# Reshaping a minibinder for ribosomal protein uL23

Our target is large ribosomal subunit protein uL23 from Candidatus Paceibacterota: MNHKIIRKPVVTEKTIARANSDNVYTFEVSRTADKNAIKAAIEETYGVTVLAVNNVMRPKTLKRTGQKRLTSLTPKTKKALIKLKNGETIALFDVGGSK

We start from this 70-residue minibinder: SERDEIRDQMEDWLEDNVYDLYDYAKENGLTLESAEEFLRKQGFSEKQVEVFRDEFGDNFEDMLKFFEAQ

Modelled complex:
């Protein structure tokens, strides 16, 4: 059962601004999910039409051989940028216009 | 290694700063050179900029296409 592709929305002032200006949304997703899997999961979860998916700035060399970082043993997620069909939105990003 | 550490640190930084990097490139040329200039302005060394170019250059160009897609 493949039900944990989308881990959480990434909601910050910058990502809310991008959703409002460019219809581009940011999500934390499973590290192993490919673009087609991410697209399907977002469309199924939110009932929207996804035009394009981009995996945010992943390096060419993916090497995580047990070396430790300050926060976790092994990151299992990545960030993905998701462009929606014009006129469609995800409400979590609509309400973040506060200052 | 030092290169591996730079790559990992830069990946984390870029995930938080990708929109600012893109906005800079829109103002100064949608090119890898503009992205490298932005990194230098943020205080990255030439070694760090070299790692960015080598590890992230192709993906930066893919990101530009993503934002330009209609």
């Amino acid at each position: 059962m493949n039900h944990k592709i989308i881990r959480k929305p990434v909601v910050t002032e910058k990502t809310i601004a991008r959703a409002n200006s460019d219809n581009v949304y940011t999500f934390e997703v499973s590290r192993t999910a490919d673009k087609n899997a991410i697209k399907a999961a977002i469309e199924e979860t939110y009932g929207v039409t996804v035009l394009a998916v981009n995996n945010v700035m992943r390096p060419k060399t993916l090497k995580r051989t047990g070396q430790k970082r300050l926060t976790s043993l092994t990151p299992k997620t990545k960030k993905a940028l998701i462009k929606l069909k014009n006129g469609e939105t995800i409400a979590l990003f609509d309400v973040g216009g506060s200052k | 290694s030092e290169r591996d550490e730079i790559r990992d640190q830069m990946e984390d930084w870029l995930e938080d700063n990708v929109y600012d990097l893109y906005d800079y490139a829109k103002e100064n040329g949608l090119t890898l050179e503009s992205a490298e200039e932005f990194l230098r302005k943020q205080g990255f060394s030439e070694k760090q900029v070299e790692v960015f170019r080598d590890e992230f250059g192709d993906n930066f160009e893919d990101m530009l296409k993503f934002f330009e897609a209609q």

Let's walk across the site. Target residues V56 to L62 form a loop, met by binder helices 1 and 3. The target's strands offer nonpolar V24 and L81 to the end of helix 3, while its basic K14, R18 and K79 face acidic side chains on helix 1.

Every structure and every effect on binding here is computed, not measured. Each variant builds on the best design so far, and residues are the binder's unless I assign them to the target.

## N59S

We begin in helix 3, where N59 hydrogen-bonds to the backbone of target R58. Incorporating N59S is predicted to boost affinity, so we keep it.

Serine preserves that bond and also rests against target M57, although F60 loses its contact there. The shorter side chain may fit more comfortably against the loop.

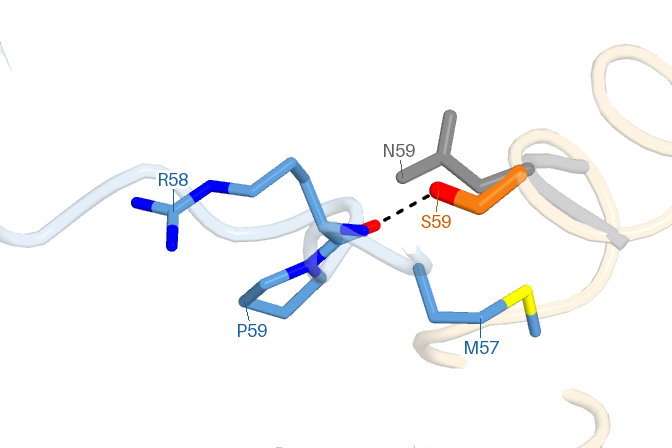
N59S beside target M57, R58 and P59, with the old side chain gray, the new one orange and the target's residues blue. Dashes in these pictures mark polar contacts in a single prediction; the description keeps to bonds found in a majority of the models.

## E15D and F56L

E15, in helix 1, grazes target V56, K78 and K79, while F56, in helix 3, lies across target M57, R58 and P59. Carrying both mutations, the modelled complex appears less stable than with N59S alone, and we drop them.

D15 contacts target K79 and bonds to it through its own backbone. But L56 reaches only target P59, and E55 loses its hydrogen bonds to target T61. Thinner coverage of the loop is a plausible cause.

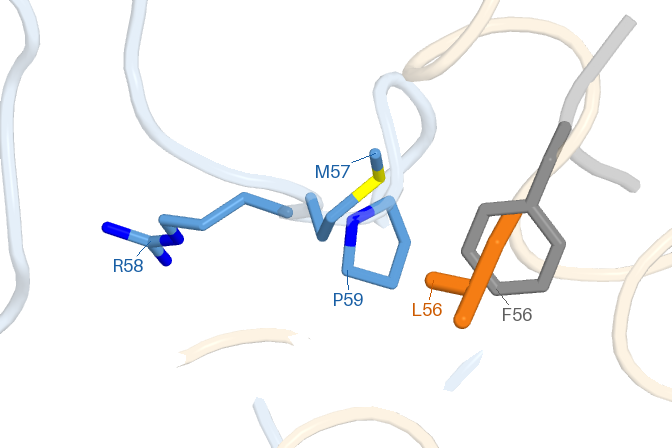
F56L with target M57, R58 and P59.

## D4E, E15Q and Y19F

All three sit in helix 1. D4 has no lasting partner, E15 skims the surface, and Y19 leans on target T15 and R18 while hydrogen-bonding to target T26. The combined change helps predicted binding, and we carry it forward.

E4 stays free. Q15 nestles against target V56 and K79 and bonds to their backbone, perhaps because an amide can donate hydrogen bonds where a carboxylate cannot. F19 gives up the hydroxyl's bond but adds target K14 and L81. We cannot divide the credit.

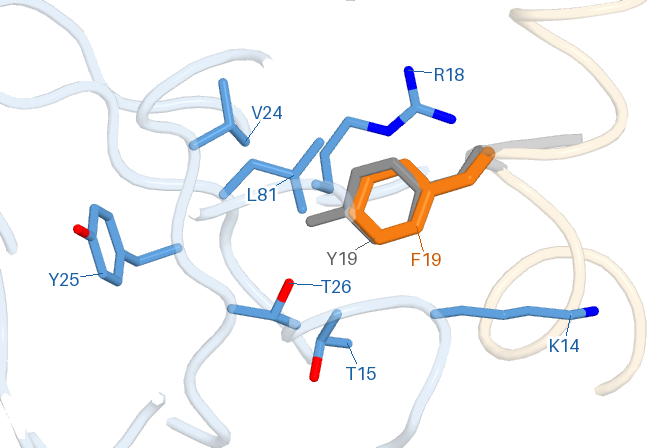
Y19F among target K14, T15, R18, T26 and L81.

## A69L

In the binder's tail, A69 uses its backbone to hydrogen-bond with target K83. Incorporating A69L is expected to leave affinity about the same, so alanine stays.

Leucine makes the same bond and adds nothing, as we might expect when the backbone does the work.

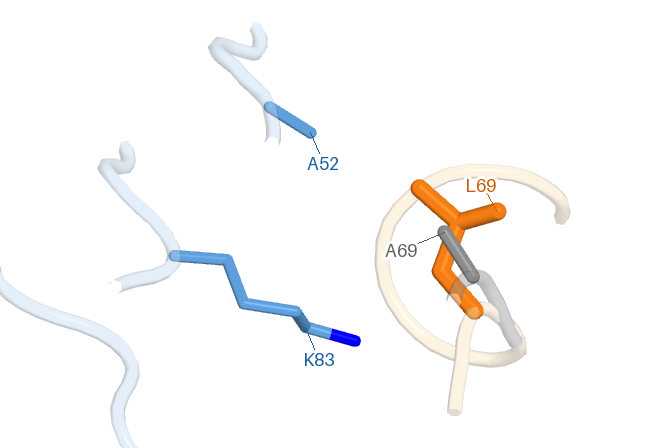
A69L near target A52 and K83.

## D54E and F67M

Back in helix 3, D54 brushes target K60. F67 covers target V24 and L81, and its backbone bonds to target K83. With both mutations, the computed complex appears more stable, and this becomes the best design so far.

E54 remains peripheral, and M67 retains only target V24. Elsewhere, D8 gains a salt bridge to target K63 and S59 settles against target R58, while F19 leaves target K14. The local contacts don't explain the gain; a small shift of the whole binder might.

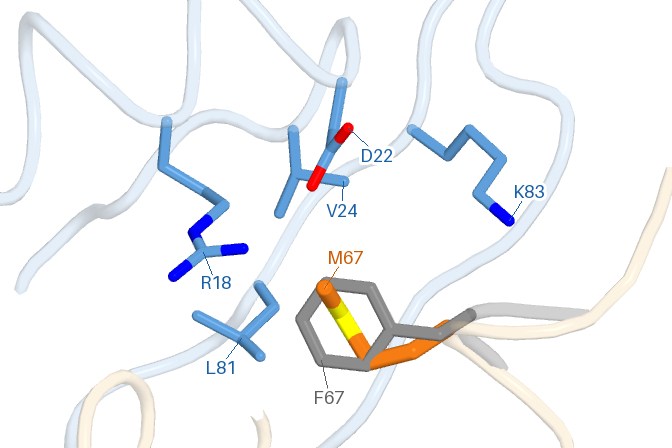
F67M with target V24, L81 and K83.

## E11T

E11, in helix 1, forms salt bridges with target R58 and K63 and touches target P59. The E11T change hurts predicted binding, so we keep glutamate.

Threonine only skims target M57, R58 and P59. It probably lacks both the reach and the charge that this basic stretch favors.

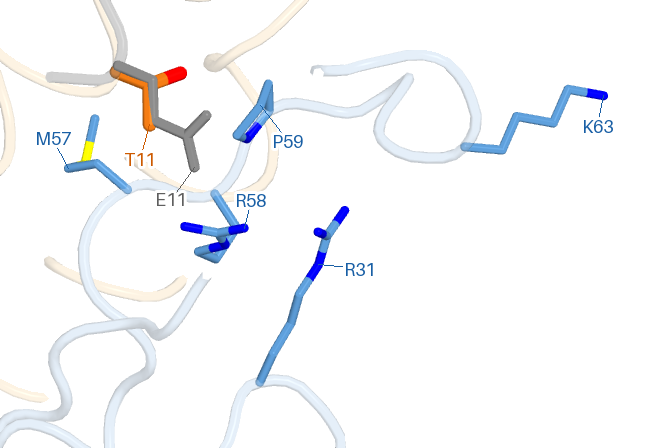
E11T with target R58, P59 and K63.

## E55L and A69D

E55, in helix 3, hydrogen-bonds with target K60 and T61, and A69 has its backbone link to target K83. Incorporating both mutations is predicted to reduce affinity, and we take neither.

L55 keeps only the backbone-to-backbone bond with target K60, since leucine's side chain cannot hydrogen-bond. D69 hardly reaches target K83, and the salt bridges from D8 to target K63 and from E11 to target R58 disappear. Either mutation could be responsible.

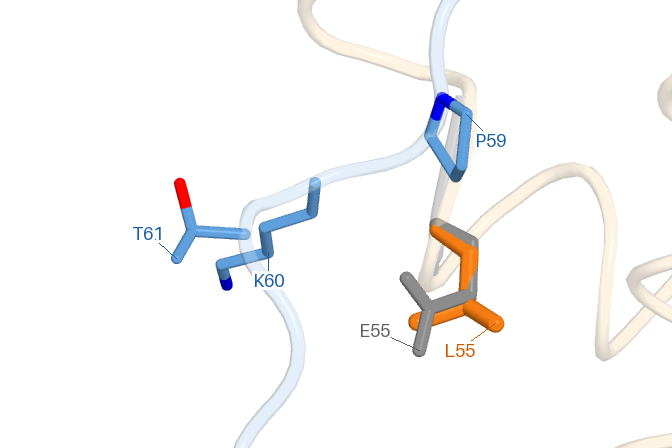
E55L alongside target P59, K60 and T61.

## F52M

F52, in helix 3, presses against target M57. Carrying F52M, the modelled complex appears about as stable as with the best design so far, and we stay with phenylalanine.

M52 makes only glancing contact there. D8 loses its salt bridge, and Q15 its bond to the backbone of target K79. These losses don't explain the even result, though they suggest the ring is dispensable.

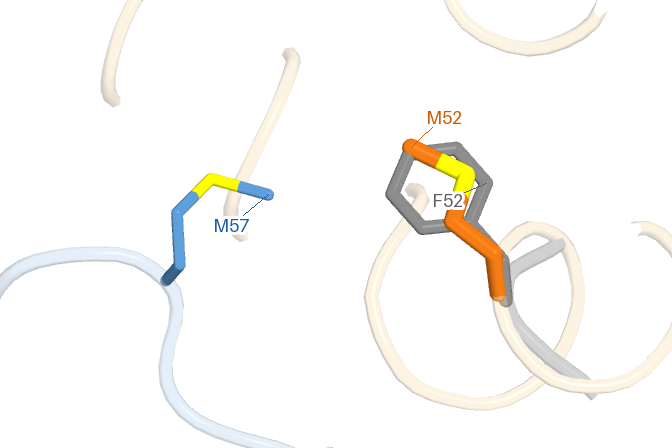
F52M next to target M57.

## D16E, F19Q and A69Y

In helix 1, D16 pairs with target K79, and F19 sits against target T15, R18 and L81. The tail's A69 bonds to target K83. This change hurts predicted binding badly, and we discard it.

Y69 keeps the backbone bond, but E16 loses the salt bridge, and Q19 trades the ring's partners for target K14. I suspect the weakened helix 1 face, although no mutation is isolated here.

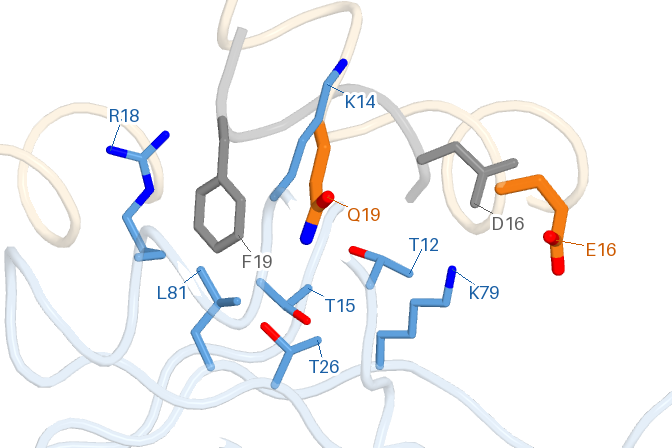
F19Q and D16E with target K14, T15, R18, K79 and L81.

## V18F, L21F and F66Q

In helix 1, V18 contacts target V56 and M57, and L21 just reaches the latter. F66, in helix 3, sits among target V24, A52, V53, N54, L81, I82 and K83. Incorporating these mutations is predicted to reduce affinity sharply, so we leave them behind.

The binder can no longer be placed reliably, leaving no new contacts to interpret. Losing an aromatic anchor could do that, as could crowding from the added rings.

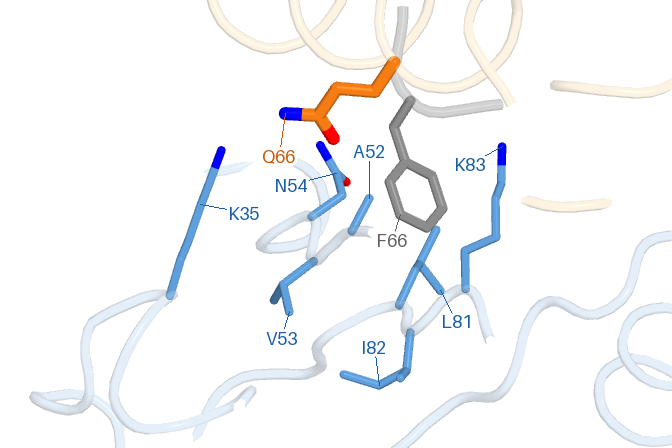
F66Q, overlaid on the earlier design's pose, with target A52 to N54 and L81 to K83.

## E4D, R7M and M67F

In helix 1, E4 has no regular partner and R7 rests on target P59; in helix 3, M67 touches target V24. With these mutations, the computed complex appears far less stable, and we pass on them.

D4 grazes target K63, M7 still meets target P59, and F67 contacts target L81 and K83. E55 and S59 lose packing against the target loop, and K26 approaches the like-charged target R18. The binder may be seated less well, but we can't say which mutation does it.

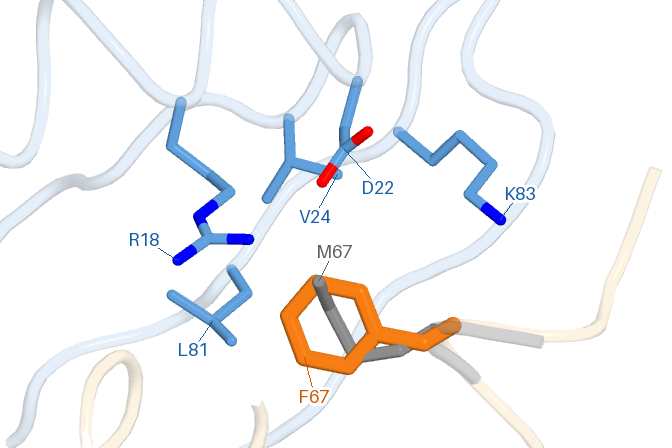
M67F among target V24, L81 and K83.

## R7H and D23E

Here we alter R7, against target P59, and D23, further along helix 1, which forms a salt bridge with target R18. The change strongly hurts predicted binding and is not kept.

Both new residues retain those contacts, while E55 loses part of its hold on target K60 and T61. That seems too little to explain so large a drop.

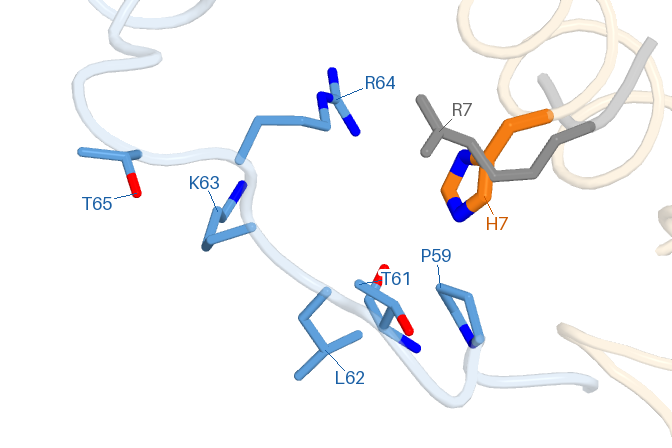
R7H near target P59 and T61 to T65.

## F19W and D23N

F19 lies against target T15, R18 and L81, and D23 pairs with that same arginine. Incorporating both mutations is expected to reduce affinity, so we set them aside.

Tryptophan spreads over target K14, R18, V24 and L81, while N23 replaces the salt bridge with a hydrogen bond. The lost charge or the bulkier ring could be the cost; touching more residues need not mean fitting better.

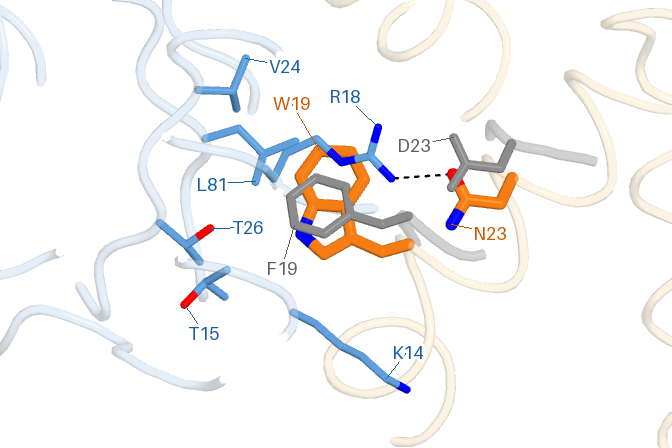
F19W and D23N with target K14, T15, R18, V24 and L81.

## R7M

Now only R7, the neighbor of target P59, changes. Carrying R7M, the modelled complex appears less stable, and arginine stays.

Methionine moves to target K63, and E55's side chain loses its bond to the backbone of target K60. Arginine may help seat this loop. The penalty is smaller than with E4D and M67F included, suggesting that one or both added to it.

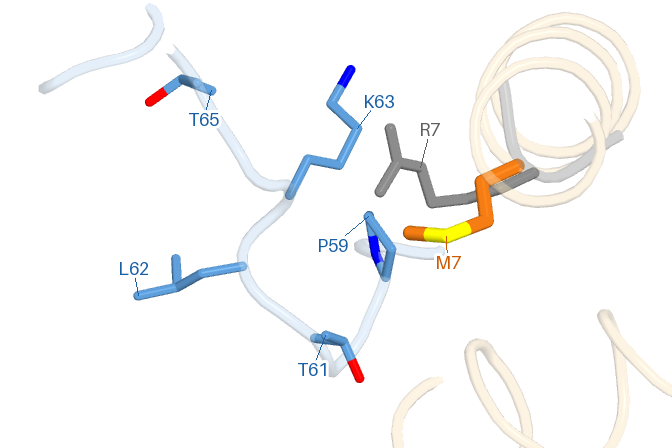
R7M beside target P59, T61 and K63.

## R7D

What if we reverse the charge of R7, there against target P59? The R7D change hurts predicted binding, so we again retain arginine.

Aspartate finds no lasting partner, and D8, Q15 and F52 each lose an interaction. Even near basic target residues, an acid is no automatic gain, and this one is probably too short.

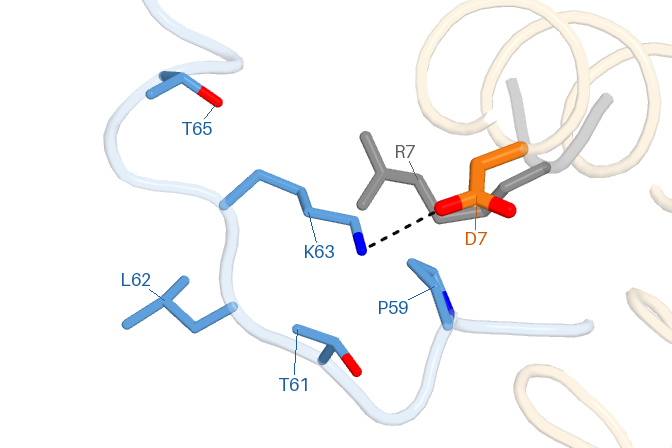
R7D beside target P59, L62 and K63.

## E4D and D62A

E4, early in helix 1, makes no persistent contact, and D62, in helix 3, only brushes target N54. Incorporating both mutations is predicted to leave affinity essentially unchanged, and we don't adopt them.

D4 and A62 are just as detached, so these positions probably contribute little.

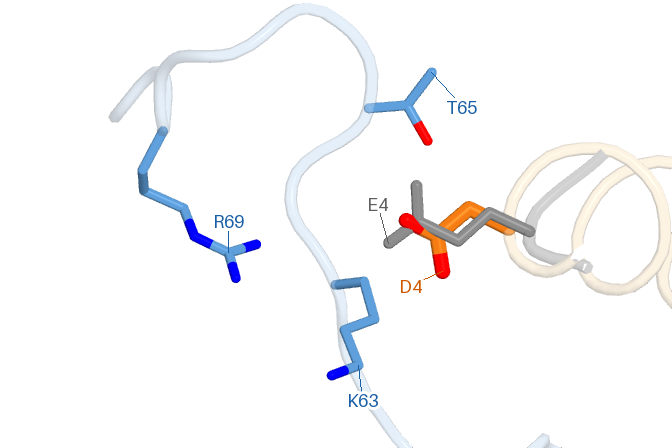
E4D with target K63, T65 and R69.

## L14E and Y22P

In helix 1, L14 sits against target M57, and Y22 lightly touches target R18. With both mutations, the computed complex appears far less stable, and we reject them.

No dependable binding arrangement emerges. Glutamate puts a charge at a nonpolar contact, and proline tends to break helices, so either might be enough.

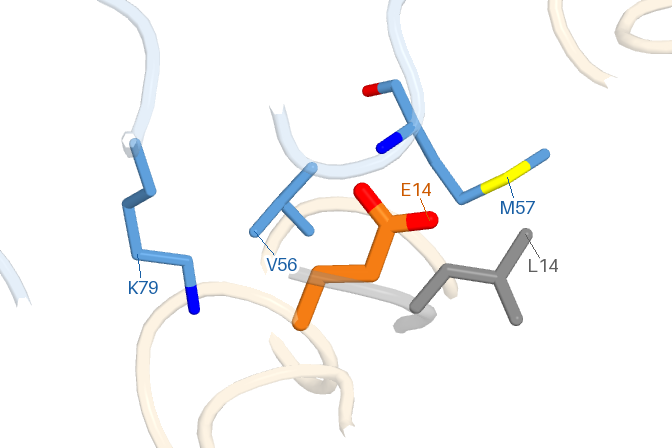
L14E with target V56, M57 and K79.

## E11V and D20N

Both helix 1 acids form salt bridges, E11 with target R58 and K63, and D20 with target K14. The change hurts predicted binding, and the acids stay.

V11 touches only target P59, N20 scarcely reaches target K14, and D8's salt bridge goes too. As with E11T, lost charge pairing is the likely reason.

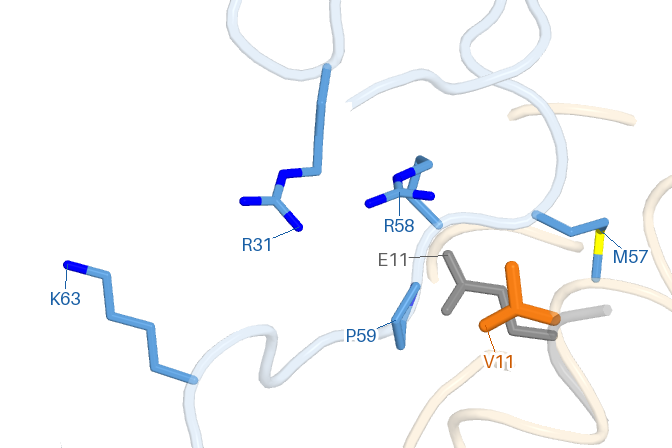
E11V with target R58, P59 and K63.

## D4E, E15Q, Y19F, D54E, N59S and F67M together

Our best design overall carries these six mutations: SEREEIRDQMEDWLQDNVFDLYDYAKENGLTLESAEEFLRKQGFSEKQVEVFREEFGDSFEDMLKFMEAQ

It is predicted to bind far better than the start, with a confidently modelled interface.

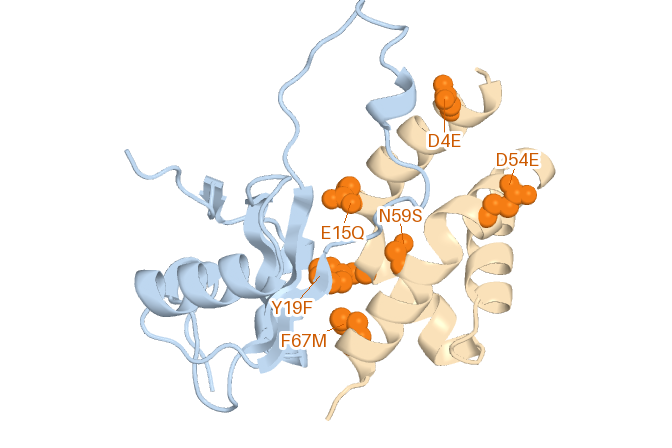
The final complex, with the target pale blue, the binder pale orange and the side chains that differ from the start as orange spheres.

So what does this target want? The predictions favor a nonpolar core: L14, V18, F56 and F60 around target M57, F66 on the strands, and F19 against target T15, R18 and L81. Position 52 accepts phenylalanine or methionine, and M67 covers target V24.

Around that core, they favor side chains that hydrogen-bond to the target's backbone, namely Q15, E55 and the small S59, with arginine at position 7 against target P59. They also favor acids at positions 8, 11, 16, 20 and 23 facing the target's lysines and arginines. The evidence is cleanest for R7, E11 and S59, each tested alone.

Finally, the predictions argue against neutralizing those acids, making the core polar, crowding it or putting proline in helix 1, though most of those warnings come from mutations made together.